Client: My target is a bacterial toxin of the BrnT family. Where is the site?

Consultant: It spans strands, neighbouring loops and part of a helix. The structures and binding outcomes here are all computed, not measured.

Client: The target sequence is: MEFEWDDDKAENNLRRHGVSFEEASTVWNDYFNIELIDHKHSVNERRFFMIGESEKHRCLVILFTDREKKVRIISARELTPRERREYEYGDYE

My starting nanobody, numbered sequentially rather than by an antibody scheme, is: QVQLVESGGGLVQAGGSLRLSCAASGSRKGIANMGWYRQAPGKQRDFLAVIKWDGSTEYADSVKGRFTISRDNAKNTAYLQMNSLKVEDTAVYYCAAVALPGLYQKYWGQGTQVTVSS

Here is the predicted structure of the unmutated complex.
């Protein structure tokens, strides 16, 4: 799997969320990762969320899009405790 | 709370076949990904196979072509068909699963013993 990203966005993401895109890319090695379509942001180009465990053993949510044979990482952050427990999309009632 | 229960283990002669089952309970929305690992005495727990909610699968090289993972979404159950078994396949086999979505937590079963005799 090959990855790409905007270097300025990667630096801002590390500053804001404490997650490097290098670490985010390791979530693709998690055999149990979950890919979801980001319907909210899939207007002109399909966007997706990848959820899984990084090599640093923390759970991340990663916004990405497919670019031919590459994955373009757009943003990455840790899942919040609320998102783990009470995310309304699928687990609430 | 998700619980995983493995079944189908036992004693089999080399060259034989076994089918393992892993039934998941306690998730009202179902299980996203299900998979199998194994651990032989004195060794680390090794990945074998995973089947994802979209039906895609991945296999460890050591079992590719001999093992087949499948799932029955209506029963929240995964299966591991093991063919052409070798003595080296002797291990405790563990089911693993991740629930759908909003909670990324791996769950493990208690394990089922598979013993392959020559």
């Amino acid at each position: 799997m090959e990855f790409e990203w905007d270097d300025d966005k990667a630096e801002n993401n590390l500053r804001r969320h404490g997650v490097s895109f290098e670490e985010a890319s390791t979530v693709w090695n998690d055999y149990f990762n979950i890919e979801l379509i980001d319907h909210k942001h899939s207007v002109n180009e399909r966007r997706f969320f990848m959820i899984g465990e990084s090599e640093k053993h923390r759970c991340l949510v990663i916004l990405f899009t497919d670019r031919e044979k590459k994955v373009r990482i757009i943003s990455a952050r840790e899942l919040t405790p609320r998102e783990r427990r009470e995310y309304e999309y699928g687990d609430y009632e | 709370q998700v619980q995983l229960v493995e079944s189908g283990g036992g004693l089999v002669q080399a060259g034989g076949s076994l089918r393992l089952s892993c039934a998941a309970s306690g998730s009202r929305k179902g299980i996203a990904n299900m998979g199998w690992y194994r651990q032989a005495p004195g060794k680390q727990r090794d990945f074998l196979a995973v089947i994802k909610w979209d039906g895609s699968t991945e296999y460890a090289d050591s079992v590719k072509g001999r093992f087949t993972i499948s799932r029955d979404n209506a029963k929240n159950t995964a299966y591991l068909q093991m063919n052409s078994l070798k003595v080296e396949d002797t291990a405790v086999y563990y089911c693993a699963a991740v629930a759908l979505p909003g909670l990324y937590q791996k769950y493990w079963g208690q394990g089922t013993q598979v013993t392959v005799s020559s």

The first step is A96L, in CDR3, where alanine touches target Phe32. Does it help, hurt or do neither?

Consultant: It is predicted to help, and becomes the template. The pose shifts, with Leu96 and binder Phe47 both against target Phe32. Leucine probably fills the space beside that ring better.

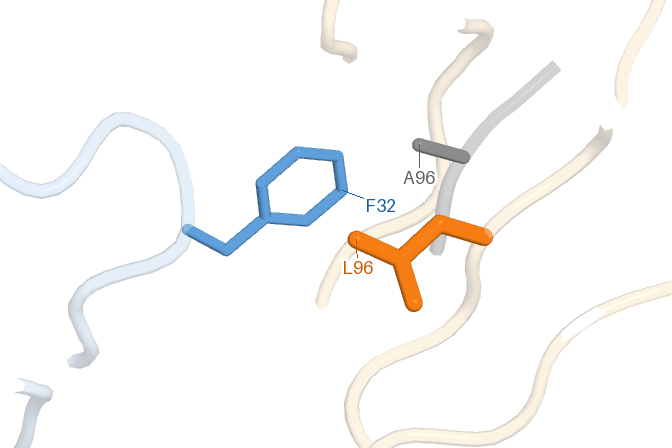
A96L beside target Phe32, with the old side chain gray, the new one orange and target residues blue. The close-ups each come from a single predicted structure, whose polar contacts are dashed; some don't hold up in repeat predictions, and the text doesn't count them.

Client: Binder Asn33 hydrogen-bonds to the backbone of target Phe32 and Asn33. Is N33G at least as good as the template?

Consultant: No, its predicted binding falls short. Glycine only grazes Phe32, and losing those hydrogen bonds is the likely cost.

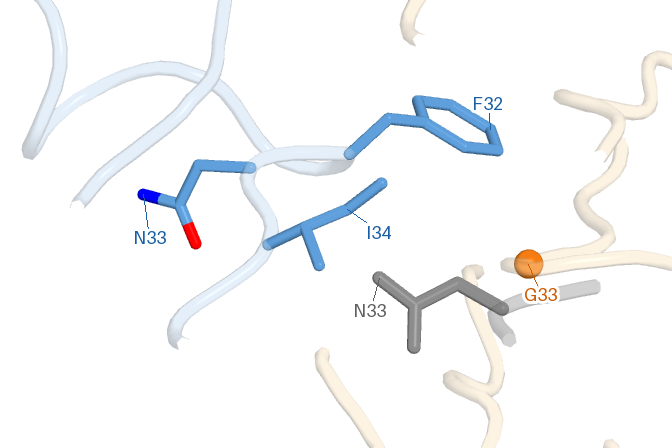
N33G with target Phe32, Asn33 and Ile34.

Client: Ala32 touches target Ile34, and Leu103 touches target Glu83 and Tyr87. Should A32L with L103Q go into affinity maturation?

Consultant: That's optional; predicted binding is about the same, so the template stays. In a shifted pose, Leu32 adds target Tyr92 and Gln103 lies against target Arg84, perhaps just trading contacts.

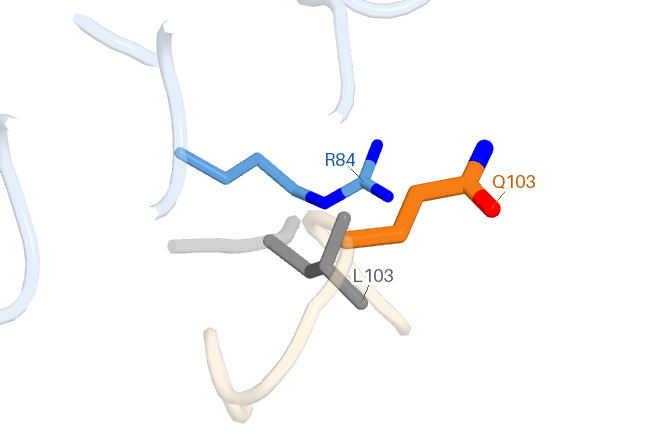
L103Q near target Arg84, with the old binder laid onto the new pose.

Client: Met34 and Gly35 only brush target Phe32. How do you rate M34W with G35S?

Consultant: They hurt predicted binding badly, and no reliable pose emerges. Position 34 usually faces a nanobody's core, which tryptophan may disrupt, but either swap could be responsible.

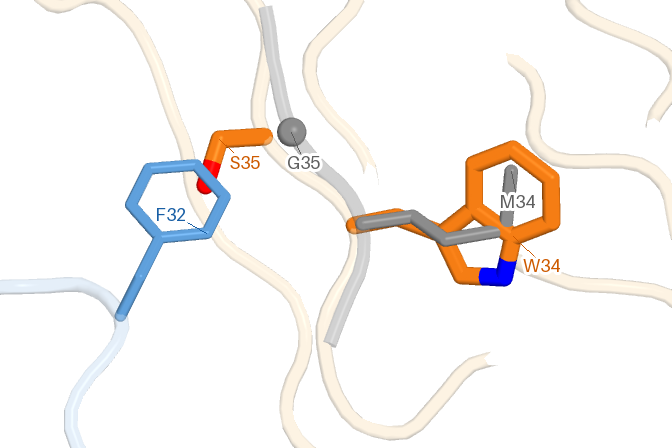
G35S and M34W near target Phe32, laid onto the earlier pose.

Client: Lys52 hydrogen-bonds to target Asn33, while Leu100 grazes target Ile34. Does K52G with L100Y measure up to the template?

Consultant: No, it is predicted to be weaker. The pose moves and Tyr100 reaches target Leu36, but Gly52 holds nothing. The missing lysine bonds may outweigh the new packing.

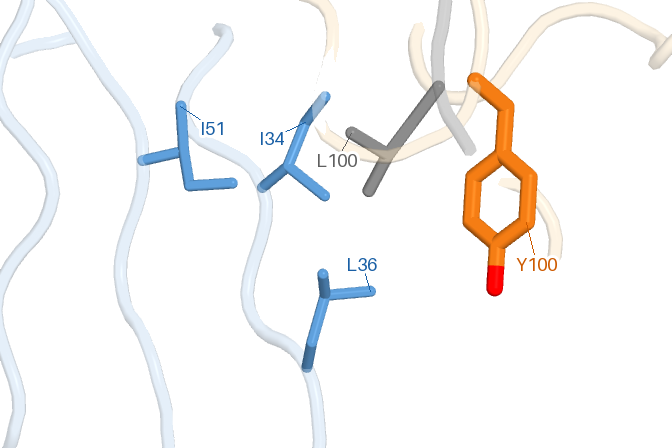
L100Y with target Ile34, Leu36 and Ile51.

Client: Ser27 has no stable contact, and Val50 rests on target Tyr31 and Phe32. Should I pursue S27L with V50F?

Consultant: No; they seem to undermine binding severely, leaving no dependable model. I suspect phenylalanine crowds those target rings, though it isn't tested alone.

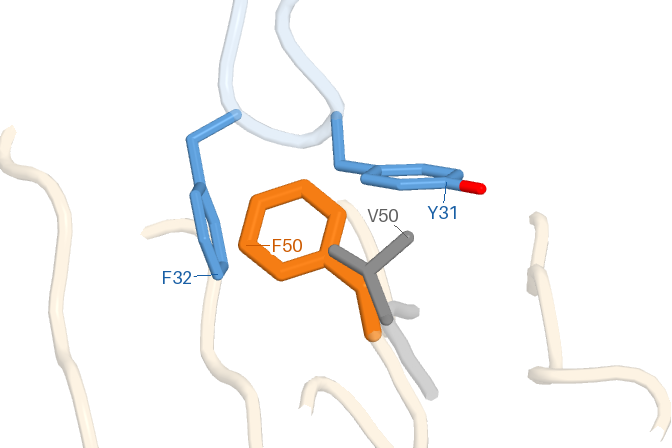
V50F with target Tyr31 and Phe32.

Client: Gly30 has no stable contact, and Leu100 still grazes target Ile34. What's your rating of G30F with L100Y?

Consultant: They help in the prediction, and both enter the template. Tyr100 meets target Tyr89, plausibly a favorable aromatic pairing. Phe30 makes no consistent contact here, so the credit remains uncertain.

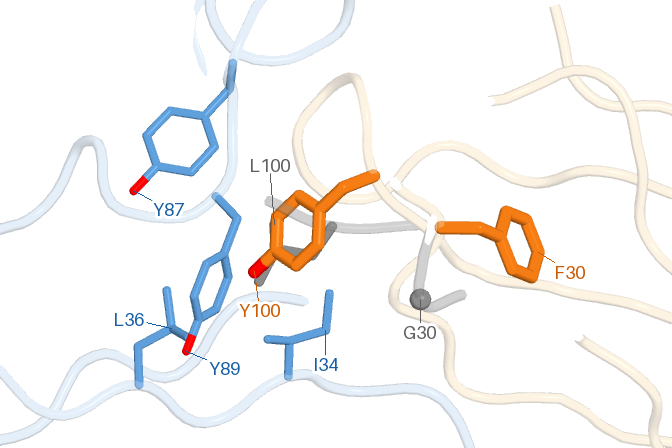
L100Y and G30F with target Ile34, Leu36, Tyr87 and Tyr89, the old binder laid onto the new pose.

Client: Val98 touches target Phe32, and Pro101 skims target Tyr87 and Glu88. Does V98I with P101T clear the template's bar?

Consultant: No, it is predicted to fall far short. Ile98 adds target Ile34 and Thr101 merely brushes Tyr87, while binder Tyr104 loses packing against target Asp30 and Glu53. Removing proline may loosen CDR3.

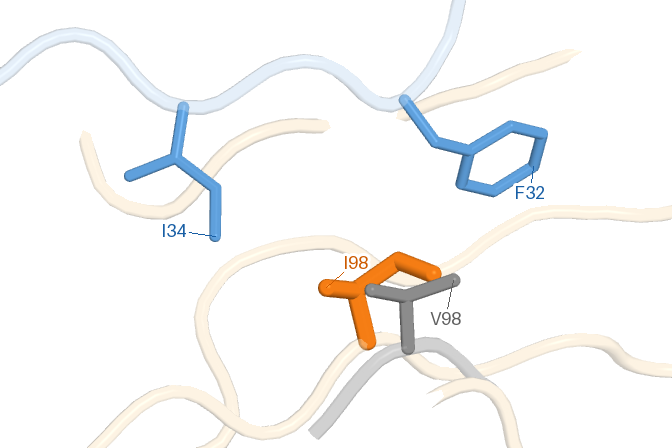
V98I with target Phe32 and Ile34.

Client: Tyr100 touches target Tyr89, Pro101 skims target Tyr87 and Glu88, and Gln105 hydrogen-bonds to target Arg84's backbone. Should Y100F, P101R and Q105R advance together?

Consultant: No; they appear to weaken binding. Phe100 trades Tyr89 for target Ile34, Leu36 and Ile51, Arg101 barely reaches Glu88, and Arg105 loses the hydrogen bond. Any of these could matter.

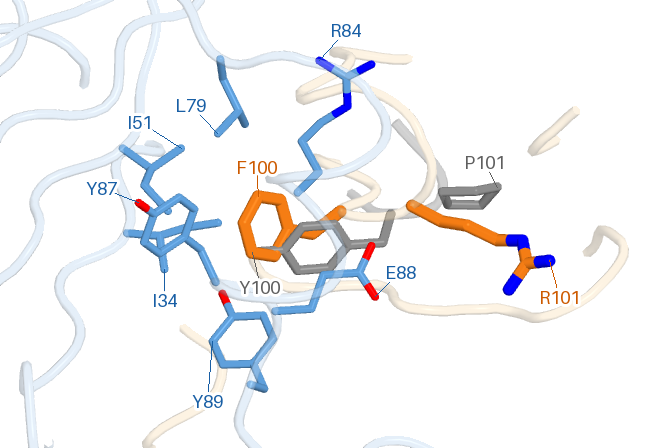
Y100F and P101R with target Ile34, Ile51, Tyr87, Glu88 and Tyr89, the old binder laid onto the new pose.

Client: Rate V98I and P101T combined with G102P. Val98 touches target Phe32, Pro101 skims target Tyr87 and Glu88, and Gly102 shares a backbone hydrogen bond with Tyr87.

Consultant: The trio is predicted to help, and becomes the template. Ile98 adds target Ile34, Thr101 bonds to Tyr87's backbone, Pro102 rests on target Arg84, and binder Leu103 gains backbone bonds to Arg84. Only G102P separates this from the much weaker pair, so proline probably sets a loop shape that suits them.

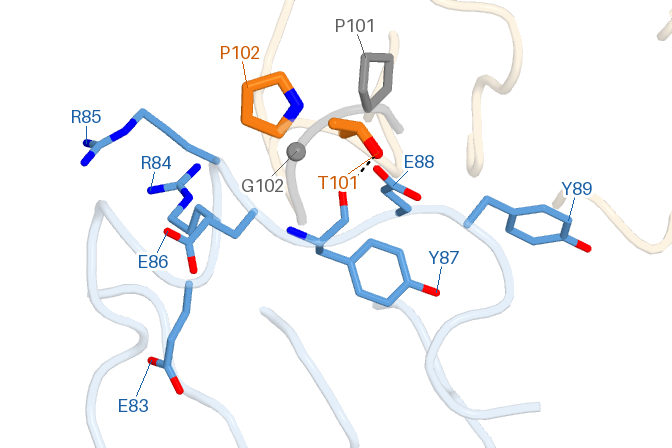
P101T and G102P along target residues Glu83 to Tyr89.

Client: Ala97 has no stable target contact. Does A97M at least match the template?

Consultant: No, the prediction is poorer. Met97 makes no lasting contact either, but the pose shifts, and binder Ala32 and Tyr100 leave target Ile34. The effect is presumably indirect.

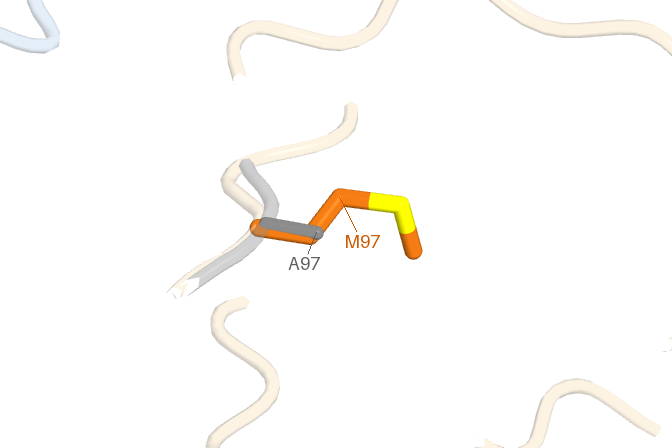
A97M, with the old binder laid onto the new pose and no target residue close enough to draw.

Client: Val50 touches target Phe32, Tyr100 touches target Ile34, Tyr87 and Tyr89, and Leu103 nestles among target Ile51, Leu79, Arg84 and Tyr87. Are V50A, Y100N and L103R worth maturing together?

Consultant: No; predicted binding drops sharply. Ala50 keeps Phe32, but Asn100 retains only Ile34 and Arg103 only Ile51. Polar side chains probably suit this largely hydrophobic patch poorly.

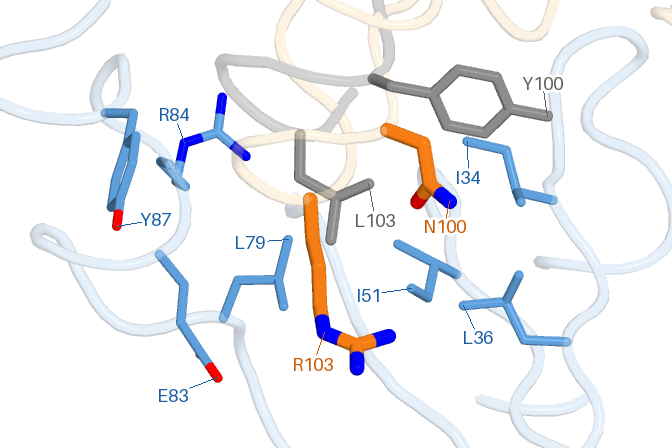
L103R and Y100N with target Ile34, Ile51, Leu79, Arg84 and Tyr87.

Client: With Val50 on target Phe32 and Leu103 in that same pocket, how do V50I and L103W rate?

Consultant: They hurt heavily in the prediction, with no trustworthy pose. Both add bulk, so crowding at either position is plausible.

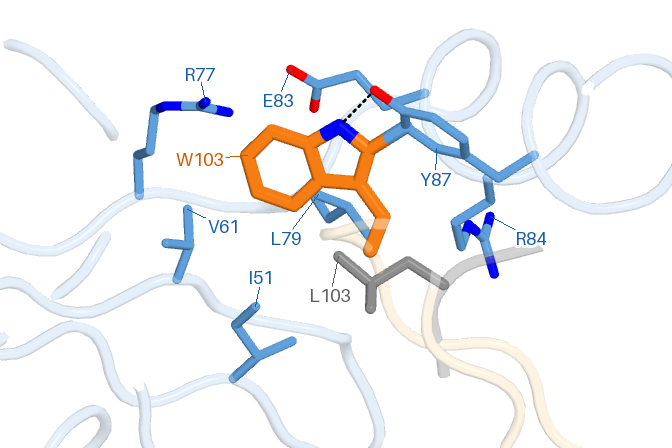
L103W with target Ile51, Leu79, Arg84 and Tyr87.

Client: Leu96 lies against target Phe32. Does L96G hold the template's level?

Consultant: No, it is expected to bind less well. Glycine hardly reaches Phe32, and binder Phe47 loses that ring too. As with alanine, too little side chain seems to leave a gap.

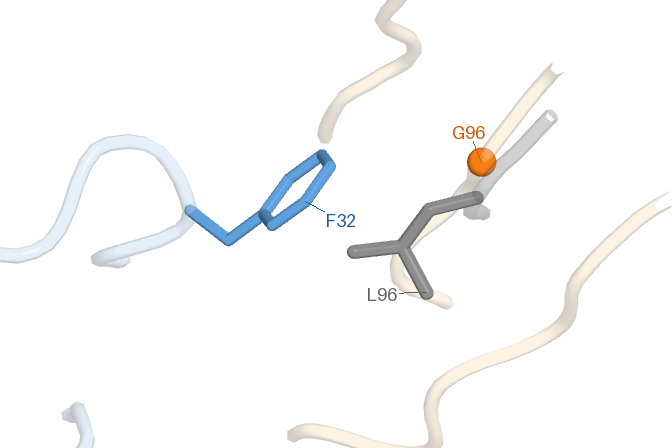
L96G beside target Phe32.

Client: Gly35 brushes target Phe32, Thr101 bonds to target Tyr87's backbone, and Lys106 forms a salt bridge with target Glu53. Should G35L, T101D and K106F go forward?

Consultant: No; they seem very damaging to binding, and no pose is convincing. Phenylalanine cannot form the salt bridge and leucine may crowd Phe32, but the causes can't be separated.

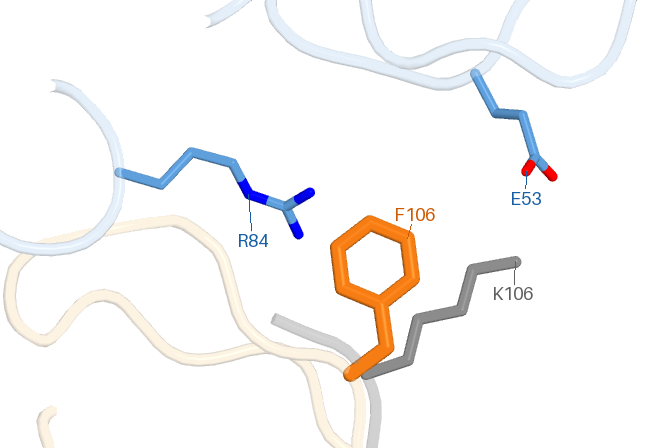
K106F with target Glu53 and Arg84, laid onto the earlier pose.

Client: Val50 touches target Phe32, and Leu103 fills its pocket. Tyr104 hydrogen-bonds to target Asp30 and Arg84 and contacts target Ile34, Ile51, Gly52, Glu53 and Cys59. Rate V50W, L103M and Y104S together.

Consultant: They hurt predicted binding greatly, with no credible pose. Serine cannot cover tyrosine's broad footprint, and tryptophan may not fit; either could suffice.

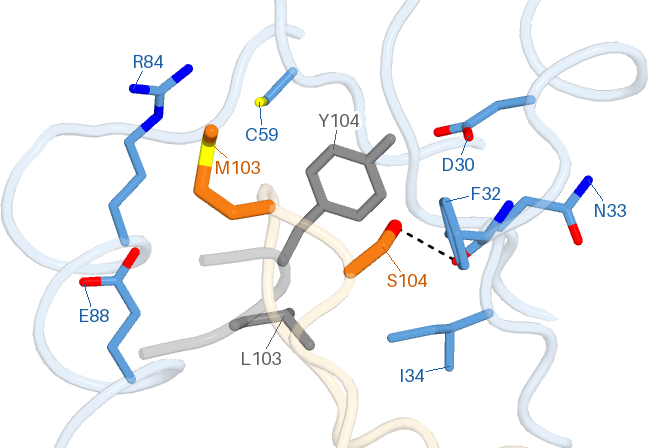
Y104S and L103M with target Asp30, Phe32, Ile34, Cys59 and Arg84.

Client: Neither Lys29 nor Ser56 has a stable contact. Is K29V with S56R as good as the template?

Consultant: Yes, it roughly matches in the prediction, and the template stays. Binder Lys52 gains a bond to target Tyr31's backbone, but both new residues remain off the interface, which probably explains the tie.

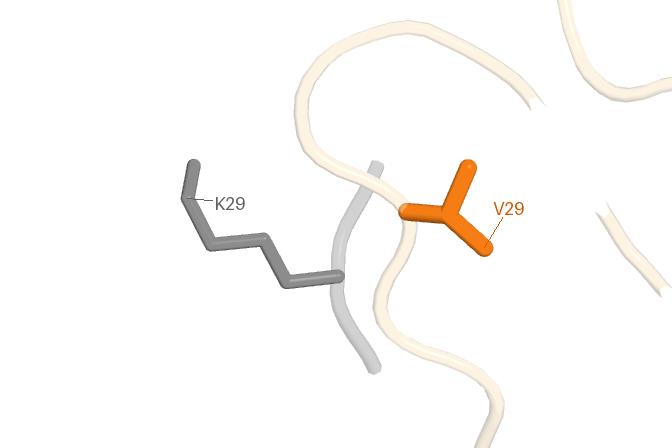
K29V, with no target residue close enough to draw.

Client: Leu96 and Ile98 touch target Phe32, Ile98 also meets target Ile34, and Lys106 pairs with target Glu53. Do L96E, I98R and K106R belong in maturation?

Consultant: No; the set seems to reduce binding. Glu96 and Arg98 still touch Phe32, but the Ile34 contact and the salt bridge go. Burying charges beside that ring is probably costly.

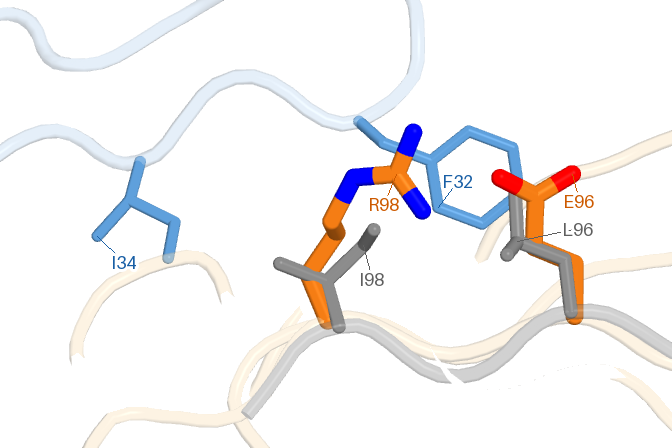
I98R and L96E with target Phe32 and Ile34.

Client: Leu103 contacts target Ile51, Leu79, Arg84 and Tyr87, with backbone bonds to Arg84. How does L103G rate?

Consultant: It hurts predicted binding severely. Glycine keeps only a backbone bond, now to target Glu83, and binder Tyr100 loses target Tyr87 and Tyr89. Leucine apparently anchors this loop conformation, although an earlier template tolerates glutamine alongside A32L.

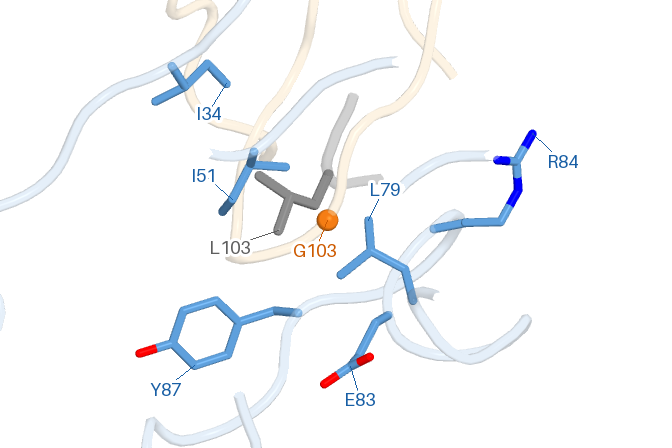
L103G with target Ile51, Leu79, Glu83, Arg84 and Tyr87.

Client: Which design is best overall?

Consultant: The template carrying G30F, A96L, V98I, Y100 from L100Y, P101T and G102P. It is predicted to bind far better than the start, with a confidently modelled interface in which Phe30 also touches target Tyr89.

Its sequence is: QVQLVESGGGLVQAGGSLRLSCAASGSRKFIANMGWYRQAPGKQRDFLAVIKWDGSTEYADSVKGRFTISRDNAKNTAYLQMNSLKVEDTAVYYCLAIAYTPLYQKYWGQGTQVTVSS

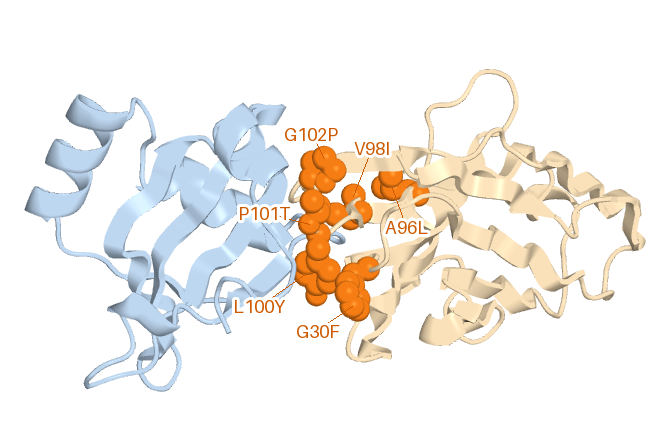
The final complex, with the target pale blue, the binder pale orange and side chains that differ from the start as orange spheres.

Client: So what does this target want from a binder?

Consultant: The predictions favor enclosing target Phe32 with binder Tyr37, Phe47, Val50, Leu96 and Ile98, while binder Asn33 and Lys52 supply hydrogen bonds beside it. In CDR3, they favor Tyr100 against target Tyr87 and Tyr89, Thr101 accompanied by Pro102, and Leu103 in the pocket by target Ile51 and Leu79. Tyr104 bonding to target Asp30 and Lys106 pairing with target Glu53 complete the interface.

They disfavor glycine at binder positions 33, 96 and 103, and methionine at 97. Charges at 96 and 98, and any change at 35 or 50, also look risky, though that evidence comes only from combined swaps.